# Side-chain changes in a nanobody designed against acylphosphatase

The target was acylphosphatase: MKRKRLTIHGRVQGVGFRAAAKQKADYLGICGWVKNQPDGTVLMEAEGEETVLNTFVDEISKGPTPFSSIRHIDQEDREDSKQHNKFKVIH

The starting nanobody, numbered sequentially along its chain, was: QVQLQESGGGLVQAGGSLRLSCAASGRTFGIELMGWFRQAPGKEREFVAAIEWIPGTPNYADSVKGRFTISRDNAKNTVYLQMNSLKPEDTAVYYCAALGRYTPRRTKTYWGQGTQVTVSS

Modelled complex:
């Protein structure tokens, strides 16, 4: 079980990012949350089995909708303890 | 289902203007975002502009900022792309696209058939 904090830069707000990220997370069994930040970035915490989590992050980095574009993702590894039981969009 | 119908394409000289329209019909209540993509021959389709249905916040590709303006008319379920200061590099088929919720938890991207824009020097 791994947990990551992601700060996602690019054309990522107002482009369906959070809903699409949740859809992908639910499909892969990834737990955590996603929210828009006042500075225009998207903040996300994602946890799951390491291989699945890496797949999820890779898919997010490609842009989860055609309208989105990822310029850069800052990643931070967090402690391995399970913290979440679903993936939530925070508004 | 959502259907998208583009119009307004055509031939224009460099420096000229065109206005594209895209009318949405069908189950339009679930549309959250509409926009435009373009594809030049031999190139991948690229993002041009999008606008959230509510509150109407626009986004633009860097290559068109300051020249193109996206707007919407909610009453007509239509988005517009005003293209000014056109360049030959803007020559492409322009596709309307919409992101719509088709279940409470699921979204889908819908595409129009495209309209040709040709900018001559």
């Amino acid at each position: 079980m791994k947990r990551k904090r992601l700060t996602i830069h690019g054309r990522v707000q107002g482009v369906g990012f959070r809903a699409a990220a949740k859809q992908k997370a639910d499909y892969l069994g990834i737990c955590g949350w996603v929210k828009n930040q006042p500075d225009g970035t998207v903040l996300m915490e994602a946890e799951g089995e390491e291989t699945v989590l890496n797949t999820f992050v890779d898919e997010i980095s490609k842009g989860p909708t055609p309208f989105s574009s990822i310029r850069h993702i800052d990643q931070e590894d967090r402690e391995d303890s399970k913290q979440h039981n679903k993936f939530k969009v925070i508004h | 289902q959502v259907q998208l119908q583009e119009s307004g394409g055509g031939l224009v000289q460099a420096g000229g203007s065109l206005r594209l329209s895209c009318a949405a019909s069908g189950r339009t209540f679930g549309i959250e975002l509409m926009g435009w993509f373009r594809q030049a021959p031999g190139k991948e389709r690229e993002f041009v502009a999008a606008i959230e249905w509510i509150p109407g916040t626009p986004n633009y590709a860097d290559s068109v900022k300051g020249r193109f303006t996206i707007s919407r008319d909610n009453a007509k379920n239509t988005v517009y792309l005003q293209m000014n200061s056109l360049k030959p590099e803007d020559t492409a088929v322009y596709y309307c696209a919409a992101l719509g919720r088709y279940t409470p938890r699921r979204t889908k991207t819908y595409w129009g058939q495209g309209t040709q824009v040709t900018v001559s020097s």

All structures and outcomes described here came from computed predictions, and none from measurement.

## Trial 1: G35T/L99Y/R106K

G35T/L99Y/R106K ranked far worse than the starting design, which remained the current lead. Binder L99, in CDR3, had rested against target G16, T65 and F67, while binder G35 and R106 had grazed target F67 and Q23, respectively. The variant could not be placed reliably on the target. Crowding around target F67 was a possible cause, but no single change could be blamed.

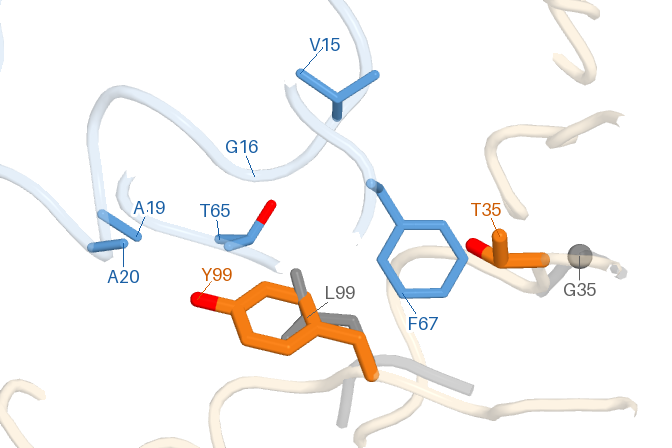
L99Y and G35T laid onto the earlier pose near target G16, T65 and F67, with old side chains in gray, new ones in orange and target residues in blue. Here and below, any dashes link polar atoms that lie close in one sampled model; some don't hold up in repeat predictions, and the text doesn't count them.

## Trial 2: R106I

R106I was predicted to destabilize the complex. The CDR3 arginine had only brushed target Q23; the isoleucine made no lasting contact, and the nanobody adopted a different pose. The loss of so marginal a contact did not readily explain the result.

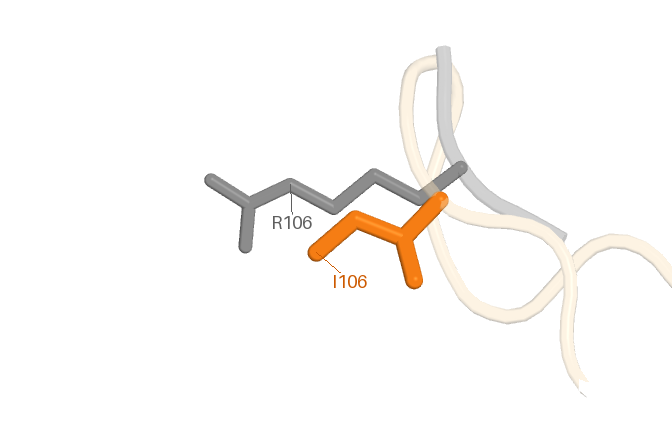
R106I, with the old binder laid onto the new pose and no target residue near enough to draw.

## Trial 3: N59L/R105G/T109R

The N59L/R105G/T109R variant was expected to be a much weaker binder. In the current lead, binder N59 lay against target R11, binder T109 against target P66, and binder R105 near the like-charged target K22. No dependable pose emerged for the variant. Any relief of charge repulsion may have been outweighed by the other changes or by the added flexibility of glycine.

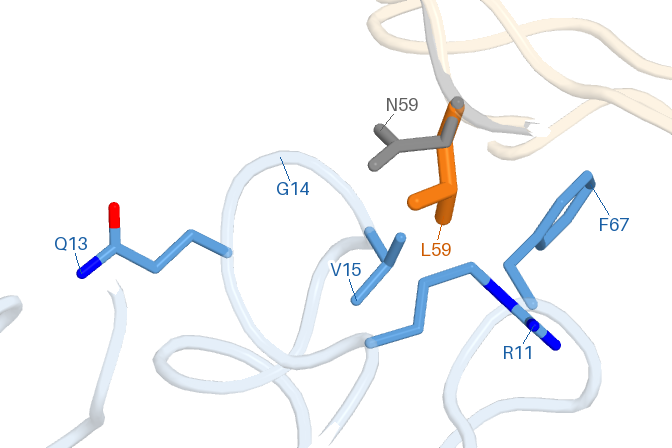
N59L laid onto the earlier pose, near target R11, Q13 and G14.

## Trial 4: P58T

P58T ranked worse. Neither residue at this CDR2 position held a steady contact with the target, yet the pose shifted and binder W111 came away from target P66. Proline restricts the backbone, so it may have supported the interface indirectly by shaping CDR2.

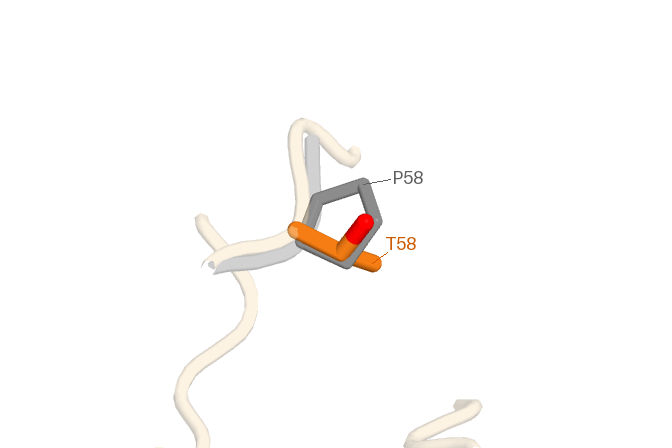
P58T, with the old binder laid onto the new pose and no target residue within drawing range.

## Trial 5: R106E/T107L/T109V

R106E/T107L/T109V was predicted to stabilize the complex greatly, and the variant became the current lead. Binder L107 kept the backbone hydrogen bond that threonine had made to target Q23 and added packing against the target's helical A19 and A20. Binder V109 sat against target P66, as threonine had, and E106 stayed in only glancing contact with target Q23.

Leucine can cover the small methyl side chains of alanines, and valine replaces threonine's hydroxyl with a methyl suited to a proline ring. The new nonpolar packing at position 107 was the most visible explanation, although this trial did not separate the three changes.

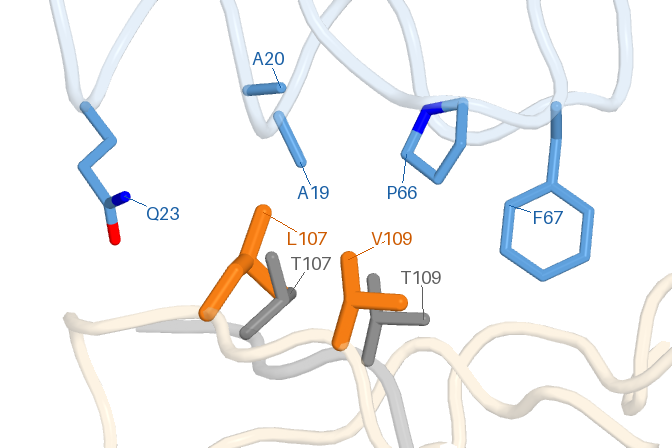
T107L and T109V with target A19, A20, Q23, P66 and F67.

## Trial 6: L33Y

Against the new lead, L33Y ranked far worse. The CDR1 tyrosine kept leucine's contacts with target V15 and F67 and also reached G14, while binder L99 gained packing against target F67. However, binder F47 lost target F67, binder E52 lost target G14, and binder N59 lost its hydrogen bond to the backbone of target Q13. The larger ring apparently made room for itself at the expense of other binder residues.

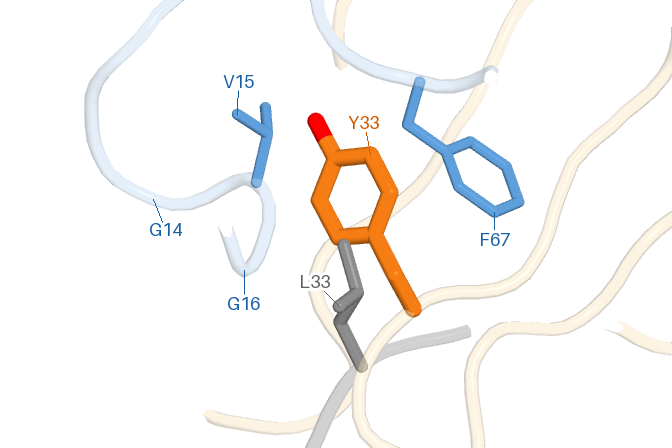
L33Y with target G14, V15, G16 and F67.

## Trial 7: L33I

L33I left the ranking essentially unchanged and was not carried forward. Like leucine, isoleucine lay against target V15 and F67. Binder L99 gained contact with target F67, while binder N59 lost its hydrogen bond to the target Q13 backbone. The position seemed to tolerate different branching when size and nonpolar character were conserved.

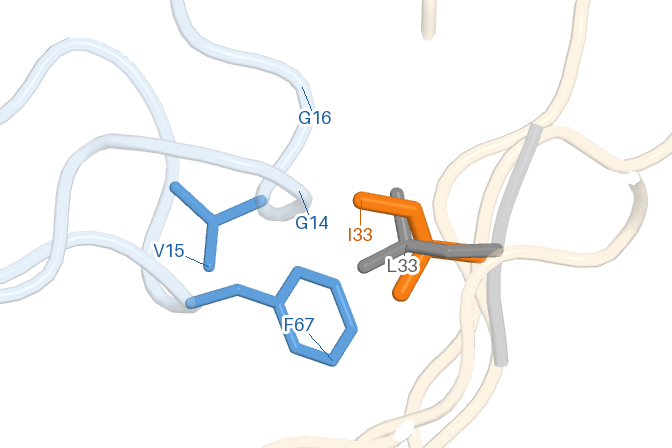
L33I beside target G14, V15, G16 and F67.

## Trial 8: E32L

With E32L, the design was expected to be a stronger binder, and it became the current lead. The CDR1 glutamate had made no persistent contact, whereas leucine lightly touched target A19. A nonpolar side chain may have suited the neighborhood of this alanine better than a charged one, though such a light contact explained the gain only in part.

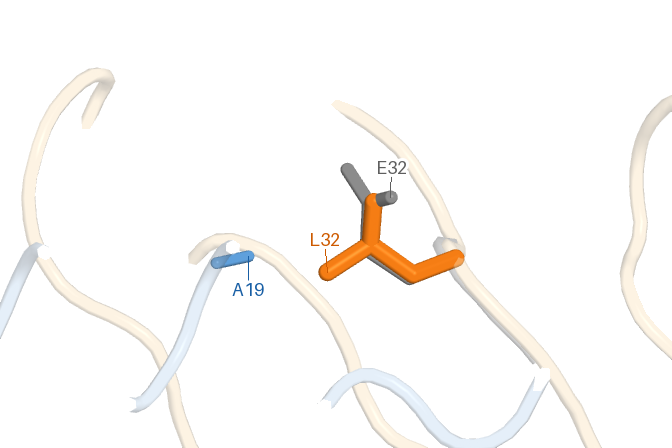
E32L with target A19.

## Trial 9: A50W/A97Y/A98Y

A50W/A97Y/A98Y was predicted to destabilize the complex severely. Binder A50 and A97 had both packed against target F67, with binder A98 at the fringe of that contact. With aromatic residues at all three positions, the nanobody had no reliable placement. The alanines probably left room for the target's phenyl ring, which the larger side chains together took away.

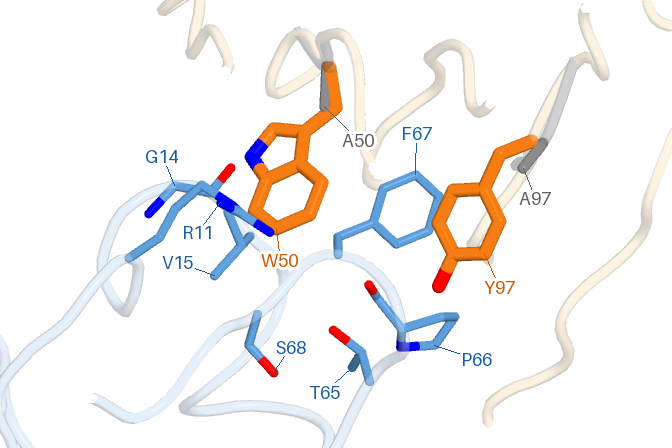
A50W and A97Y laid onto the earlier pose, near target V15, P66 and F67.

## Trial 10: G35I

G35I alone ranked far worse. Isoleucine pressed against target F67, which the CDR1 glycine had scarcely reached, and the pose shifted. Binder L32 gained packing against target A19, and binder E52 both packed against target G16 and hydrogen-bonded to its backbone. In exchange, binder F37 lost target P66, and binder F47 lost target R11 and F67. The absence of a side chain at position 35 probably allowed the target loop to settle against these framework residues.

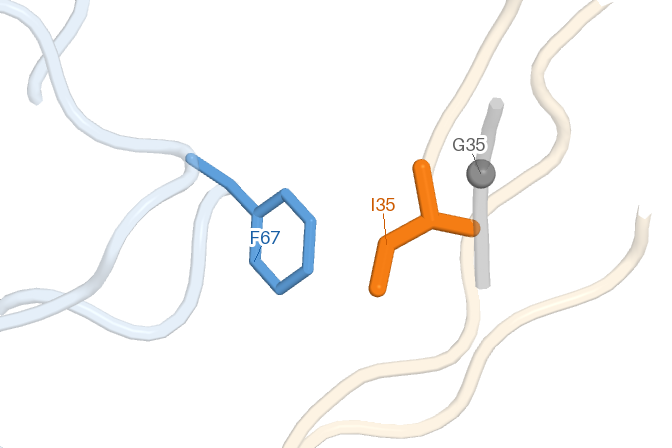
G35I with target F67.

## Trial 11: L99E/L107N/V109I

A much weaker binder was expected from L99E/L107N/V109I. Binder L99 had packed against target G16 and F67, but glutamate only skimmed these residues and V15. Binder N107 retained the backbone hydrogen bond to target Q23 while giving up leucine's packing against A19, A20 and Q23. Binder I109 kept target P66 and added F67. Replacing two leucines with polar residues plausibly cost more nonpolar contact than the isoleucine restored.

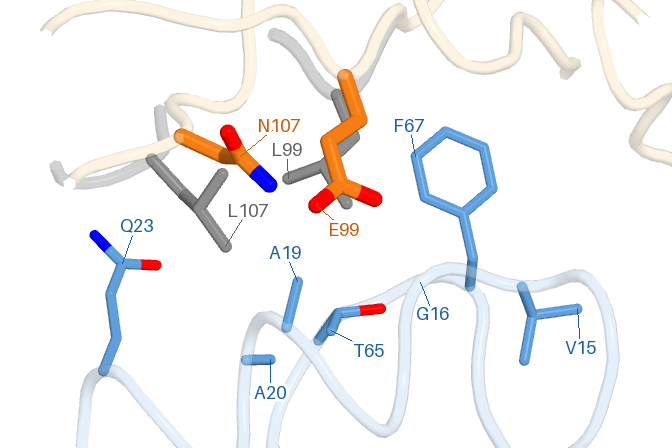
L107N and L99E with target G16, A19, A20, Q23 and F67.

## Trial 12: G35Y/A50L/V109W

G35Y/A50L/V109W ranked far worse than the current lead. The nanobody took a different pose, in which positions 35 and 50 both left target F67: binder Y35 hydrogen-bonded to the backbone of target G16, and binder L50 met target A19. Binder W109 kept valine's contact with target P66 and added T65. The rearrangement was consistent with large side chains filling the space that target F67 had occupied, though their separate effects were unresolved.

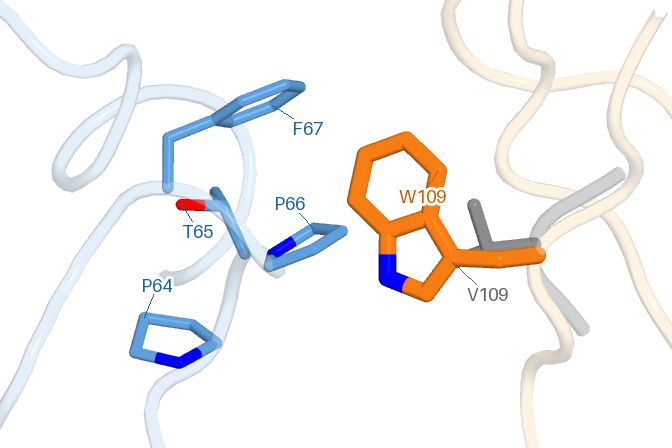
V109W, with the old binder laid onto the new pose, near target P64, T65, P66 and F67.

## Trial 13: L107K

L107K was predicted to destabilize the complex strongly. Leucine had covered target A19, A20 and Q23 and made a backbone hydrogen bond to Q23; lysine kept no steady contact. Its charged tip is costly to remove from water, and the alanines offered no compensating partner. This single change supported the inference that binder L107 was central to the interface.

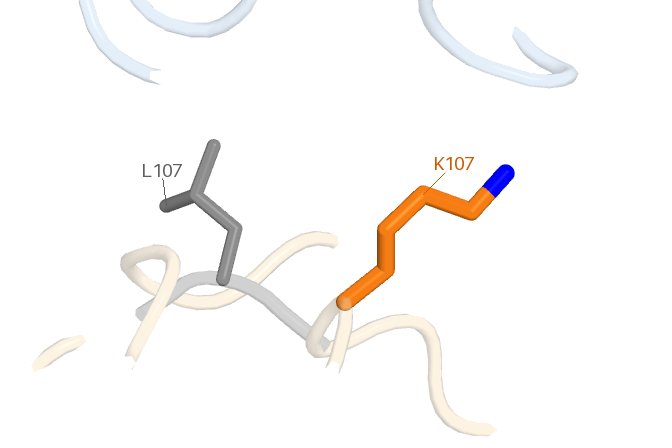
L107K, with the old binder laid onto the new pose and no target residue close enough to show.

## Trial 14: N59Y

The N59Y variant was expected to be a far weaker binder. The CDR2 tyrosine still hydrogen-bonded to the backbone of target Q13, but it packed against target G14 in place of R11, and binder F47 lost contact with target F67. Keeping the hydrogen bond was therefore not enough, perhaps because the bulky ring disturbed the surrounding packing.

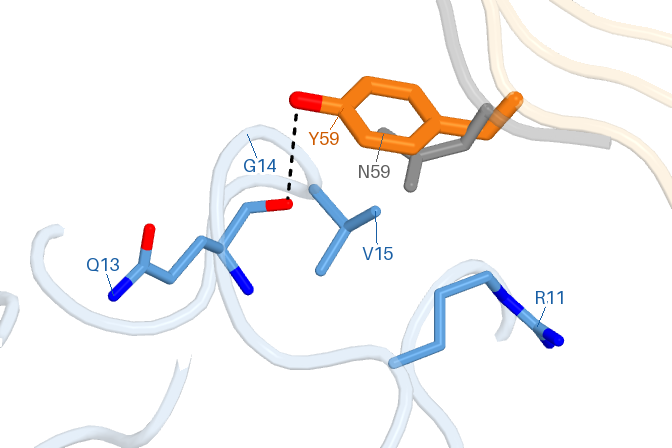
N59Y with target R11, Q13, G14 and V15.

## Trial 15: A98V/R101T/L107F

A98V/R101T/L107F ranked far worse. Binder V98, like alanine, hardly reached target F67, and binder T101 lost arginine's faint contact with target A19. Binder F107 kept target A19 and the backbone hydrogen bond to Q23 but no longer packed against A20 or Q23. A flat ring may have fitted the helix less well than leucine, although the other two changes could also have contributed.

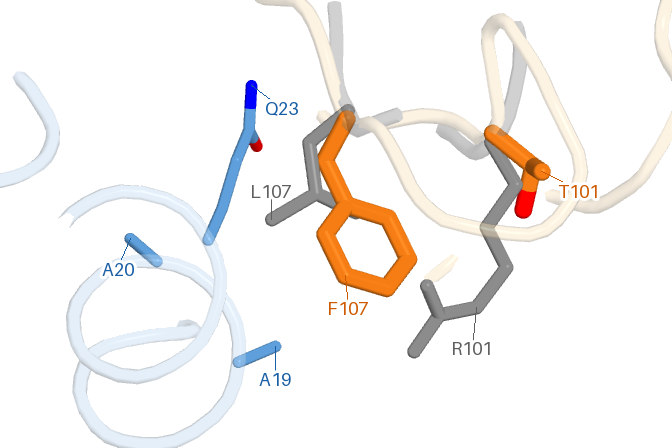
L107F and R101T with target A19, A20 and Q23.

## Trial 16: L107E

A large destabilization of the complex was predicted for L107E. Glutamate only grazed target A20 and Q23, losing both leucine's packing and the backbone hydrogen bond. Elsewhere, binder E52 formed a salt bridge with target R18, and binder T57 and N59 met target G14 and V15, respectively, while binder W111 lost target P66. Since both charges fared poorly at position 107, the likely problem was the loss of nonpolar cover for the helix, whatever the sign of the charge.

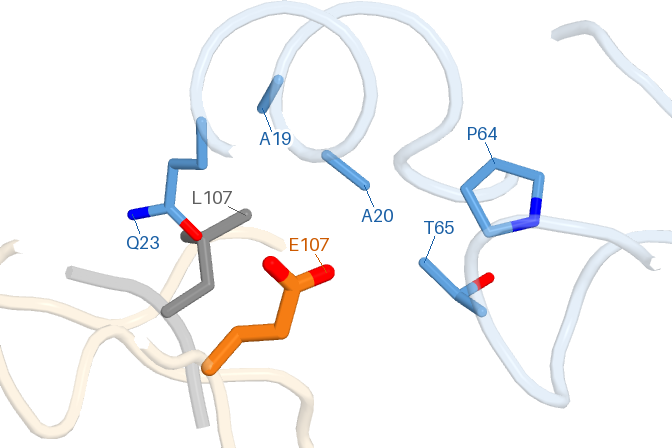
L107E with target A19, A20, Q23, P64 and T65.

## Trial 17: L33D

With L33D, the design ranked worse, and the current lead was retained. Aspartate preserved the contacts with target V15 and F67 and added a hydrogen bond to the backbone of target G16, but binder F47 lost target F67. The new bond probably did not repay the cost of placing a charge against nonpolar side chains.

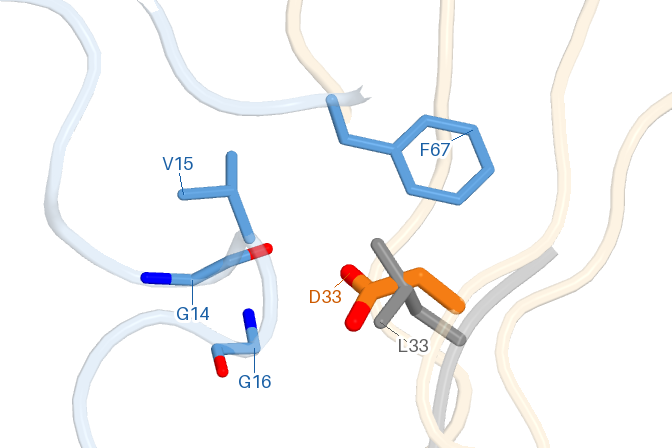
L33D with target G14, V15, G16 and F67.

## The final design

The best design overall came from trial 8 and carried E32L/R106E/T107L/T109V. It ranked far better than the starting nanobody, and its interface was predicted with confidence.

Its sequence was: QVQLQESGGGLVQAGGSLRLSCAASGRTFGILLMGWFRQAPGKEREFVAAIEWIPGTPNYADSVKGRFTISRDNAKNTVYLQMNSLKPEDTAVYYCAALGRYTPRELKVYWGQGTQVTVSS

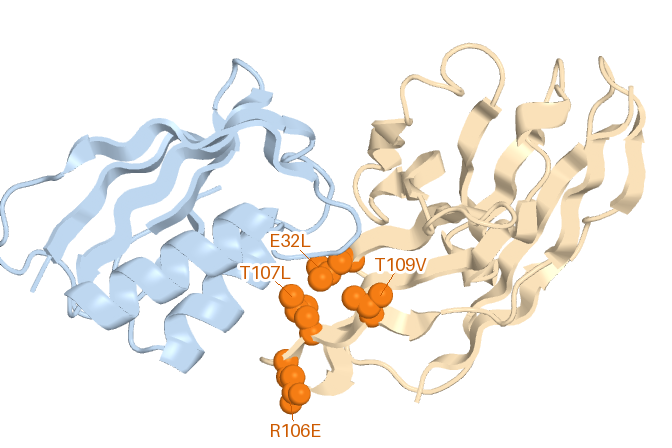
The whole final complex, with the target in pale blue, the binder in pale orange and the side chains that differ from the start as orange spheres.

## What the target wanted from a binder

The predictions favored a roomy, nonpolar seat for the target loop bearing P66 and F67. Binder L33, F37, F47, A50, A97 and L99 surrounded target F67, while binder F37, V109 and W111 met target P66. Glycine was favored at binder position 35, and a medium aliphatic residue, leucine or isoleucine, at 33. Small residues also seemed preferable at 50 and 97, though these were changed only in combinations.

On the target helix, the predictions favored leucine at binder position 107, covering target A19, A20 and Q23 while keeping a backbone hydrogen bond to Q23. They also preferred leucine to glutamate at binder position 32. In CDR2, they favored keeping P58 and the compact N59, which packed against target R11 and hydrogen-bonded to the Q13 backbone.

The changes to avoid, by these predictions, were added bulk around target F67, either charge at binder position 107, aspartate at 33, and tyrosine at 33 or 59. New hydrogen bonds or a salt bridge did not rescue variants that lost the packing between the nanobody's framework and target P66 or F67.